Mutational analysis of an antibody Fv modelled against a putative zinc-finger domain-containing protein

The target is a putative zinc-finger domain-containing protein from Acidobacteriota, possibly a single domain of it.

Target sequence: MNCKNVIREISDYIDGDLDLSVRQELERHLEHCTECKIVVDQTRMTVQLFCDSRPIELPGDVKSRLHDALRRNFGVKGH

Starting Fv, numbered sequentially along each chain: VH: QVQLQQSGPELVKPGASVKISCKASGYTFTSSSISWVKQRPGEGPEWIGRINPYSGHISSTGKFKDKATLTADKSSNTAYIHLSSLTSEDSAVYFCARRETGSDKIYWGQGTTLTVSS VL: DIQMTQSPASLSASVGEAVTITCRLSENVDDRLAWYQQKQGKSPQLLVYRASYLAEGVPSRFSGSGSGTQFSLKINSLQPEDFGTYYCQHTYDSIRTFGGGTKLEIK

A model of the two together, with the target as the first chain:
């Protein structure tokens, strides 16, 4: 699993609805990739803050914008 | 043992609302999402959506966004589906389900029959 | 929304035969495809997840294959308990849509 795949799986992971084999691959990656661990932790906090005002579906474009910001600011590409 | 115990059958009039419960036991309620599935007689299952009981985050299909409201109460380990503006099309069995953390196993509630009748 | 088409809609087969059912999707879902079995009066039961992984306790006569937009479930040497309705479900992008189903009947 690479850093780009983490972004695709992050919503299901945070919501505890990820297939076992994918979850295991993702967790192994997080042990070795600090940048992806930060993404997961920040996304979890963002979702919590957003949902504290109203339980709603996280928009798909939020996932994309987060991925792009991480590429620009943290250099996630190249793992 | 993991159990999802749903509330009993409901008979309601068109235009009313109903709240179906799914009480979880035997695992950490906030560790995984609760999904809801609708199945009309003689038809296939329809996935309504899921809720993360920890955060309250919901994923659902567009068909159900105005019909169904998903909630979870951490203090009682219970997930709820609230169905509004009921019509005969809402008559179905409603299931809750949960994927087990650390395995490929899915636990299902026993189903709740909703009948919308004049 | 990702459209799903199962085929055939129904199928008759004898005990001991092999059958294959297919699921086609309008969009690429990688390997994020599950198969369920449902017997009358019961909840759907997971058979296969992630295209080809057998769920715990599922007999080895079941196998899943495919990726992207086309997937298959094969049942070798049908047993009496295998008759029922089979559903594919994509598990892509936080949505979990079911296919229309394939009813497998005893011949």
């Amino acid at each position: 699993m690479n850093c780009k795949n983490v972004i695709r799986e992050i919503s299901d992971y945070i919501d505890g609805d990820l297939d076992l084999s994918v979850r295991q691959e993702l967790e192994r990656h997080l042990e070795h990739c600090t940048e992806c661990k930060i993404v997961v932790d920040q996304t979890r906090m963002t979702v919590q803050l957003f949902c504290d005002s109203r339980p709603i579906e996280l928009p798909g474009d939020v996932k994309s914008r987060l991925h792009d910001a991480l590429r620009r600011n943290f250099g996630v590409k190249g793992h | 043992q993991v159990q999802l115990q749903q509330s009993g059958p409901e008979l309601v009039k068109p235009g009313a609302s109903v709240k179906i419960s799914c009480k979880a036991s035997g695992y950490t309620f906030t560790s995984s999402s609760i999904s809801w599935v609708k199945q009309r007689p003689g038809e296939g299952p329809e996935w309504i959506g899921r809720i993360n009981p920890y955060s309250g985050h919901i994923s659902s299909t567009g068909k159900f966004k105005d019909k169904a409201t998903l909630t979870a109460d951490k203090s009682s380990n219970t997930a709820y589906i609230h169905l509004s503006s009921l019509t005969s099309e809402d008559s179905a069995v409603y299931f809750c389900a949960r994927r087990e953390t650390g395995s490929d196993k899915i636990y299902w509630g026993q189903g709740t029959t909703l009948t919308v009748s004049s | 929304d990702i459209q799903m088409t199962q085929s055939p809609a129904s199928l008759s087969a004898s005990v001991g035969e092999a059958v294959t059912i297919t699921c086609r999707l309008s969009e690429n879902v990688d390997d994020r495809l599950a198969w369920y079995q449902q017997k009358q009066g019961k909840s759907p039961q997971l058979l296969v997840y992630r295209a080809s992984y057998l769920a715990e306790g599922v007999p080895s006569r079941f196998s899943g294959s495919g990726s992207g937009t086309q997937f298959s479930l094969k049942i070798n040497s049908l047993q009496p308990e295998d008759f029922g309705t089979y559903y594919c479900q994509h598990t892509y992008d936080s949505i979990r849509t079911f296919g229309g189903g394939t009813k497998l009947e005893i011949k």

All structures and binding outcomes here are predictions from modelling, not measurements.

1. The first mutant carries VH G102F, at a CDR-H3 glycine that grazes target L20 and R23. Its complex is predicted to be far looser than that of the starting design, which remains the current lead. No reliable binding mode emerges. The loop may lack room for a phenyl ring, or may need the backbone freedom of glycine.

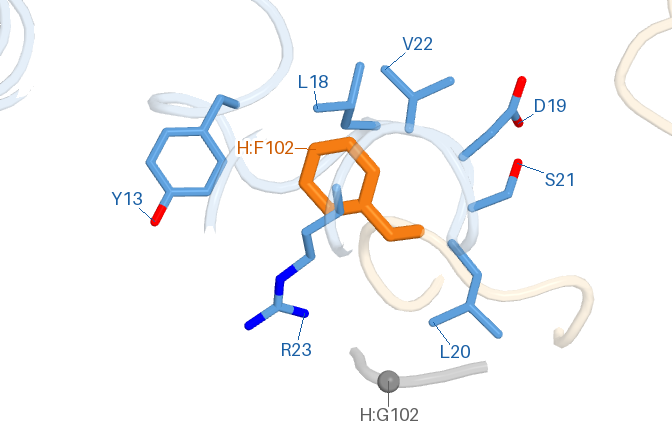
VH G102F laid onto the starting pose near target L20 and R23, with old side chains gray, new ones orange and target residues blue throughout the close-ups. Each close-up shows one of several predicted models, with close polar atoms joined by dashes; the text counts only contacts that most of the models share.

2. VH S55G alters a CDR-H2 serine lying lightly against target D15, V47, Q48 and C51. It comes with VL R50K, whose CDR-L2 arginine hydrogen-bonds to target S21, packs against V22 and forms a salt bridge with E25. The prediction is weakened binding relative to the current lead. VH G55 remains peripheral, while the lysine keeps V22 and E25 but loses the S21 bond. Arginine's broader guanidinium group may serve both polar partners better, although neither mutation is isolated.

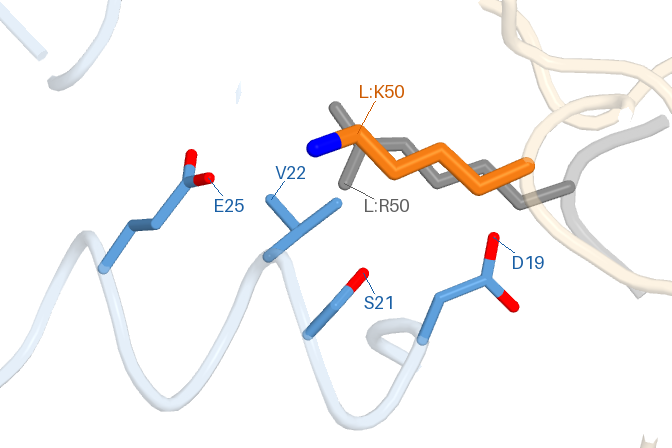
VL R50K with target S21, V22 and E25.

3. VH I58N replaces a CDR-H2 isoleucine that rests on target P55. Predicted affinity stands below that of the current lead. The asparagine finds no lasting partner, and VL S94 loses its hydrogen bonds to target S11 and D12. A polar amide is probably a poor substitute for an aliphatic group against the proline ring.

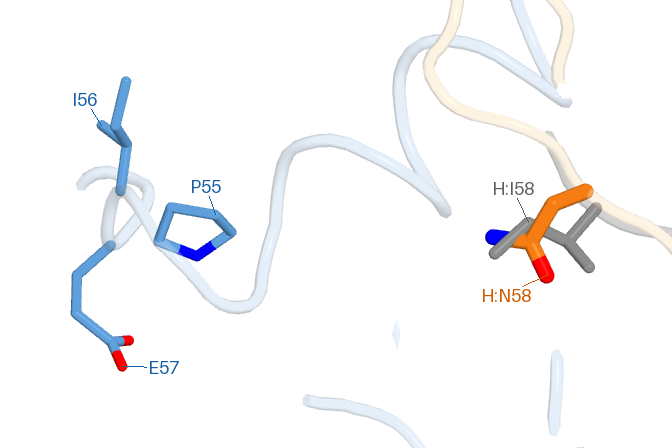
VH I58N with target P55, I56 and E57.

4. VL Y49T changes a framework tyrosine packed against target D19. Swapping in threonine is expected to make the Fv a stronger binder, and this mutant becomes the current lead. Threonine still touches D19, while VH R99 gains packing on target L18 and VH D104 hydrogen-bonds to the backbone of target L20, despite nearing the like-charged D19. Removing the ring plausibly lets CDR-H3 settle closer to this stretch.

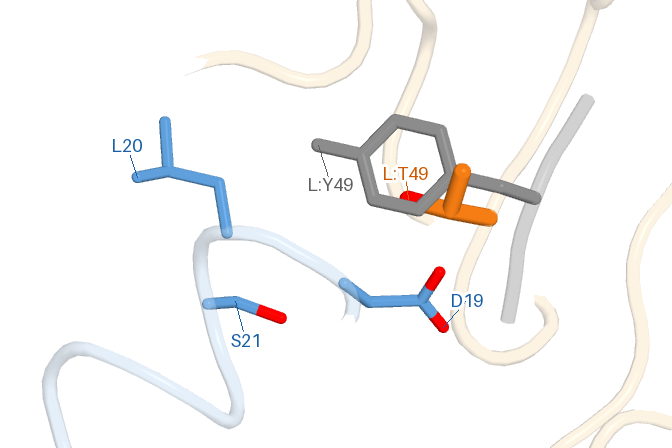
VL Y49T with target D19, L20 and S21.

5. VH S103Q lengthens a CDR-H3 residue that only brushes target L20. Incorporating it is predicted to leave affinity essentially unaltered, and the lead is retained. Glutamine likewise skims L20. VH T101 gains a backbone hydrogen bond to target R23 and VH S32 meets target G16, but VH D104 loses its packing on L20, so the changes may offset one another.

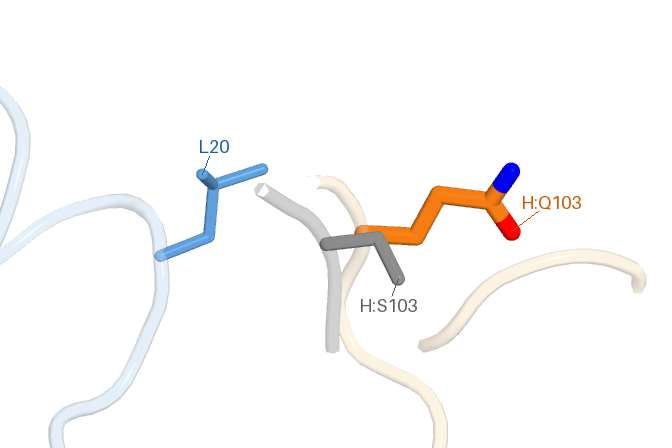
VH S103Q beside target L20.

6. VH R50Y and VH H57T both fall in CDR-H2. The arginine forms salt bridges with target D12, D15 and D17, and the histidine hydrogen-bonds to D15 and packs against V47 and C51. In the model, this mutant holds the target far less well than the current lead and has no dependable pose. Removing a positive charge from the aspartate cluster is a likely cause, though the histidine's share cannot be separated.

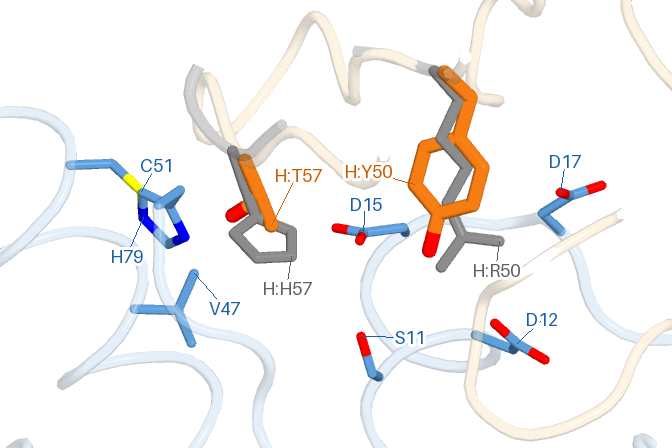
VH R50Y and H57T laid onto the lead's pose near target D12, D15, D17, V47 and C51.

7. VH S33A is paired with VH D104E. The CDR-H1 serine bonds to the backbone of target D15 through both its main chain and its hydroxyl, while the CDR-H3 aspartate packs on target L20 and bonds to its backbone, close to D19. The complex is predicted to be tighter, and both mutations enter the current lead. Alanine makes main-chain bonds to target D15 and G16, glutamate reaches the backbone of S21 as well as L20, and VH T101 bonds to target R23. The longer acid may reach these backbone groups more comfortably, but the credit belongs to the pair.

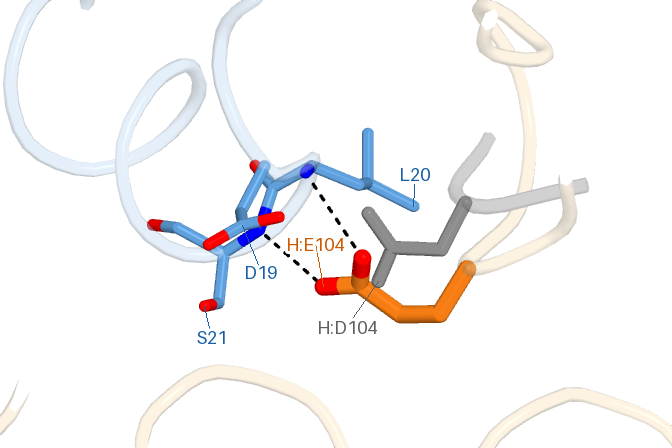
VH D104E with target D19, L20 and S21.

8. VH S32G alters a CDR-H1 residue at the fringe of target D15 and G16, and VH Y54K a CDR-H2 residue in faint contact with target Q48. The prediction is improved binding, and both are carried into the current lead. The new residues are as marginal as the old, and VH A33 loses its bond to G16, so the contacts do not explain the gain. Added positive charge near an acidic surface, or a more pliable CDR-H1, might contribute.

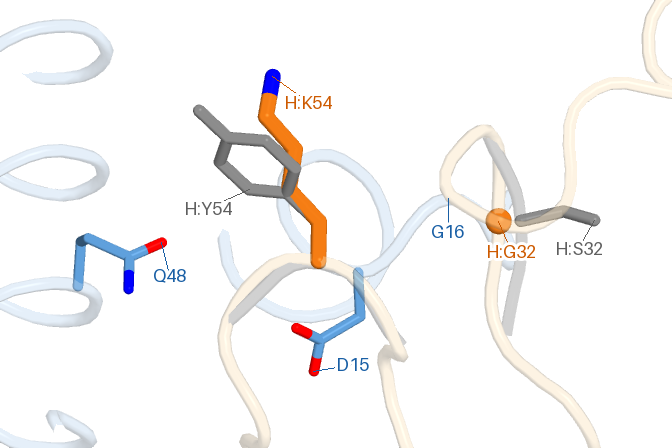
VH S32G and Y54K with target D15, G16 and Q48.

9. VH K54F replaces the lysine at the edge of target Q48, and VL S94R a CDR-L3 serine now only grazing target S11 and D12. Computed affinity stands below that of the current lead. Phenylalanine packs on Q48 and arginine on S11, without a salt bridge to D12. The added packing perhaps fails to repay the loss of the lysine or the cost of accommodating larger groups.

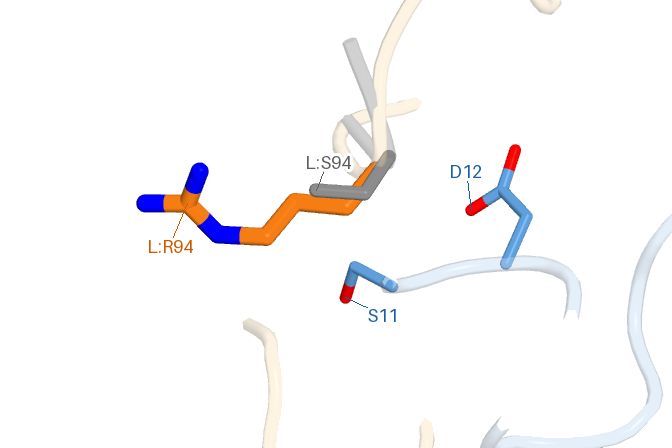
VL S94R near target S11 and D12, with the previous binder laid onto the new pose.

10. VH A33R and VH E104F change the alanine bonded through its main chain to target D15 and the glutamate bonded to the backbone of target L20 and S21. Swapping them in is expected to leave a far weaker binder, and no trustworthy pose is found. Arginine may crowd a close backbone approach, and phenylalanine cannot make the glutamate's side-chain hydrogen bonds. Either could be responsible.

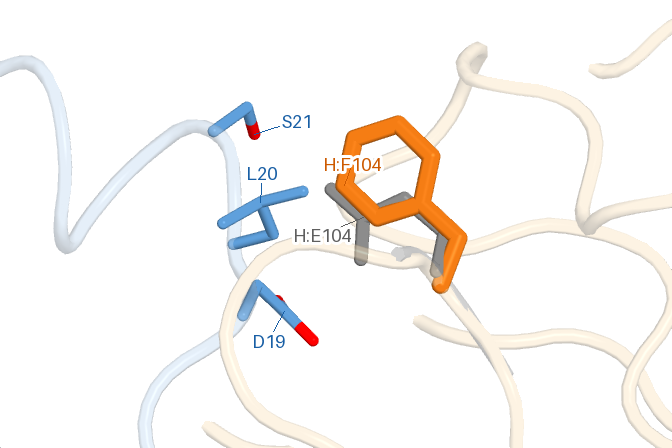
VH E104F laid onto the lead's pose near target D19, L20 and S21.

11. VH A33S restores the original serine opposite target D15, while VH H57R replaces the histidine that bonds to D15 and packs on it and on V47. Incorporating the pair is predicted to reduce affinity. Serine regains its extra bond to the D15 backbone, and arginine forms a salt bridge with D15 and a hydrogen bond to target S11 while keeping the packing. These contacts do not account for the decline; the cost of desolvating and ordering the new groups may outweigh them.

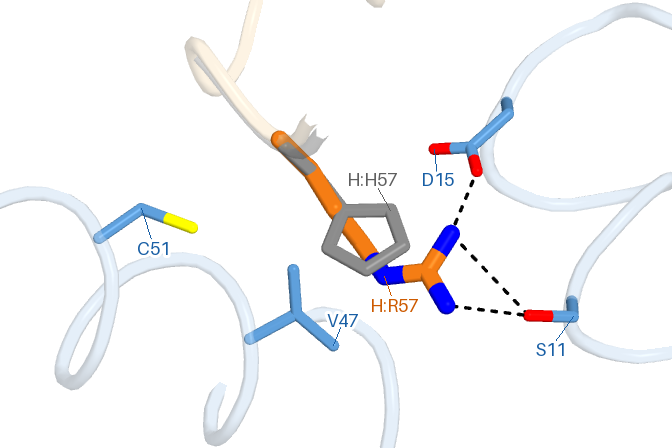
VH H57R with target S11, D15, V47 and C51.

12. VH S103F, beside target L20, is combined with VL T91H, at a CDR-L3 threonine that scarcely meets target D12 and D19. The mutant is modelled to bind about as well as the current lead, which is kept. Phenylalanine makes little more of L20 than serine does. Histidine packs on D19 and hydrogen-bonds to it, but VH R99 loses its packing there, suggesting that one contact is traded for another.

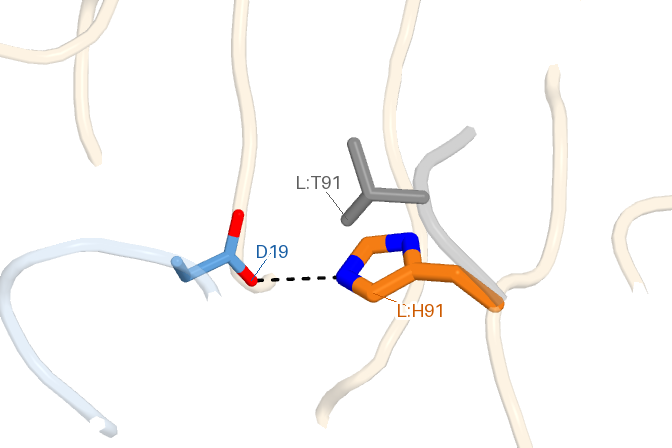
VL T91H beside target D19.

13. VH K54F, near target Q48, is now paired with VL S94G, which strips the side chain lying by target S11 and D12. The complex is predicted to be looser than with the current lead. Phenylalanine again packs on Q48, and glycine retains only a glancing contact with D12. The shared decline with mutant 9 points to K54F, although both replacements of VL S94 could also be unfavorable.

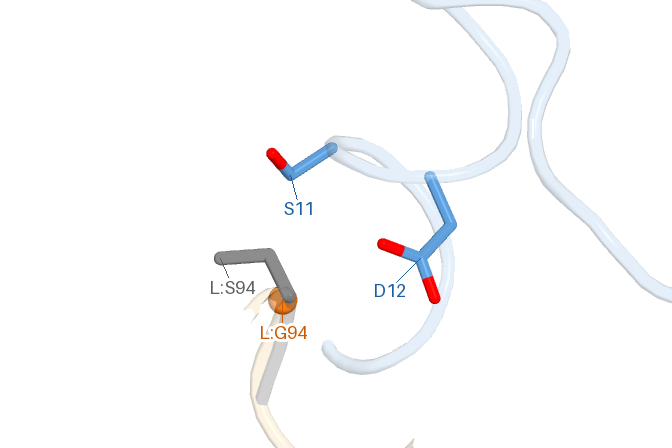
VL S94G with target S11 and D12.

14. VH G32D places an acid at the glycine bordering target D15 and G16, and VL R50K again replaces the arginine that engages target S21, V22 and E25. The prediction is greatly weakened binding. Lysine once more loses the S21 bond, the aspartate gains no firm partner, and VH R99 loses its packing on target D17, L18 and D19. The drop exceeds that of mutant 2, possibly because the new carboxylate is repelled by the acidic loop, though the two mutants derive from different leads.

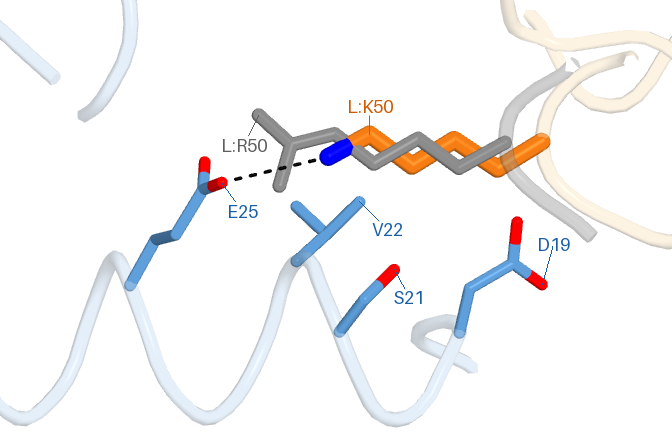
VL R50K with target D19, S21, V22 and E25.

15. VH S55L enlarges the serine near target V47 and Q48. VH R99G removes the CDR-H3 arginine that lies along target D17, L18 and D19 and forms salt bridges with the aspartates. Predicted affinity stands far below that of the current lead. Leucine packs on V47 and Q48, but glycine holds nothing, the pose shifts, and VH T101 and E104 lose their bonds to target R23 and L20, respectively. The arginine probably anchors the whole loop, although leucine may also contribute to the shift.

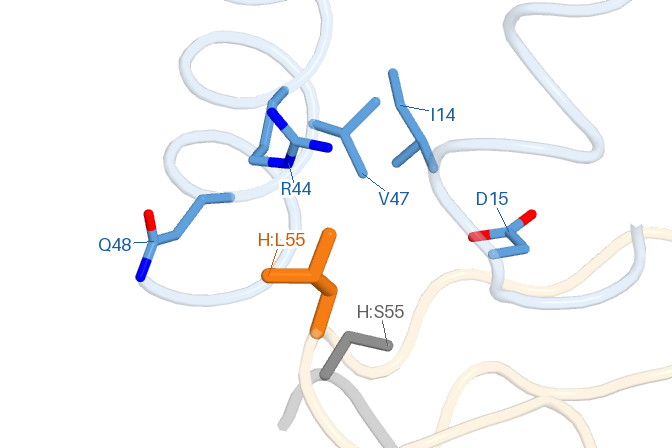
VH S55L with target D15, V47 and Q48.

16. VH S103P returns to the serine that brushes target L20. Swapping in proline is expected to leave a weaker binder. The slight L20 contact persists, so the contacts offer no explanation. Since glutamine and phenylalanine appear tolerated here, proline's constrained backbone and missing amide hydrogen are likelier causes than its size.

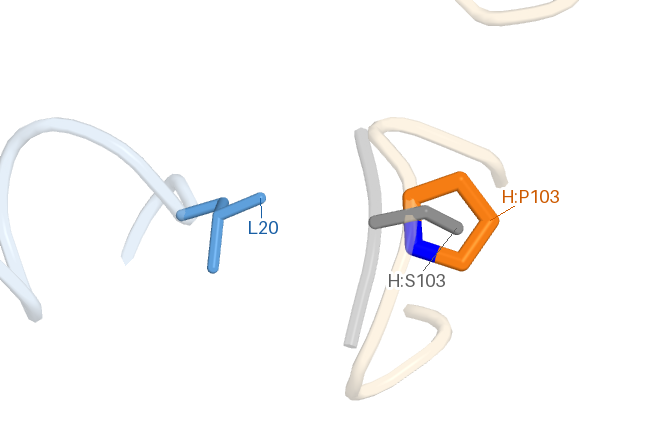
VH S103P beside target L20.

17. VL R96Q neutralizes a CDR-L3 arginine that forms salt bridges with target D12 and D17 and bonds to the D17 backbone. Incorporating it is predicted to reduce affinity, and the lead is retained. Glutamine hydrogen-bonds to D17, but the salt bridges disappear. A neutral donor seems insufficient against these clustered carboxylates.

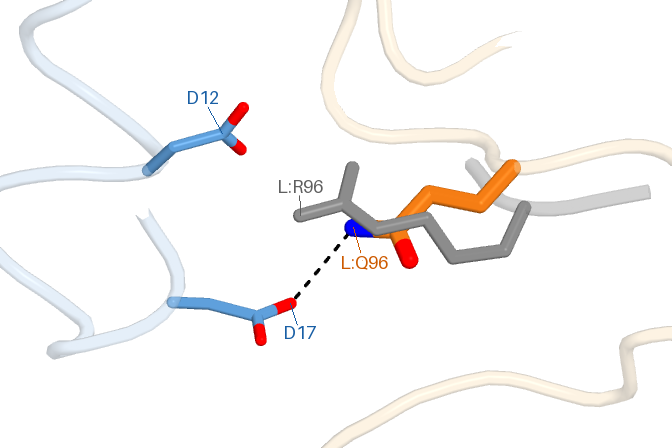
VL R96Q with target D12 and D17.

The best design overall is mutant 8, which carries VL Y49T with VH S32G, S33A, Y54K and D104E. It has a confidently modelled interface and is predicted to bind far better than the starting Fv.

Final sequence: VH: QVQLQQSGPELVKPGASVKISCKASGYTFTSGAISWVKQRPGEGPEWIGRINPKSGHISSTGKFKDKATLTADKSSNTAYIHLSSLTSEDSAVYFCARRETGSEKIYWGQGTTLTVSS VL: DIQMTQSPASLSASVGEAVTITCRLSENVDDRLAWYQQKQGKSPQLLVTRASYLAEGVPSRFSGSGSGTQFSLKINSLQPEDFGTYYCQHTYDSIRTFGGGTKLEIK

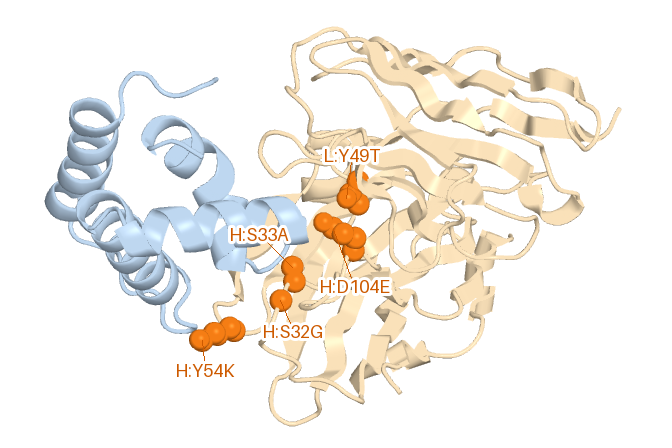
The final complex, with the target pale blue, the binder pale orange and the side chains that differ from the start as orange spheres.

The predictions favor a binder that meets the target's D12, D15, D17 and D19 with arginines at VH 50, VH 99 and VL 96, supported by VH N52 and H57 hydrogen-bonding to D15. On the adjoining helix, they favor arginine at VL 50 for target S21, V22 and E25, with glutamate at VH 104 bonding to the backbone of L20 and S21. Target R8 and E9 are paired with VL D30 and R32, respectively, though these positions are untested.

Around these anchors, the preferred designs have small residues at VH 32, 33 and 102 and threonine rather than tyrosine at VL 49. They also have lysine at VH 54, isoleucine at VH 58 and serine at VL 94, although several of these preferences rest on paired mutations. The models argue against removing the central positive charges, adding an acid beside target D15, placing bulk at VH 33 or 102, or introducing proline at the otherwise tolerant VH 103. Extra contacts at the rim do not by themselves bring better predicted binding.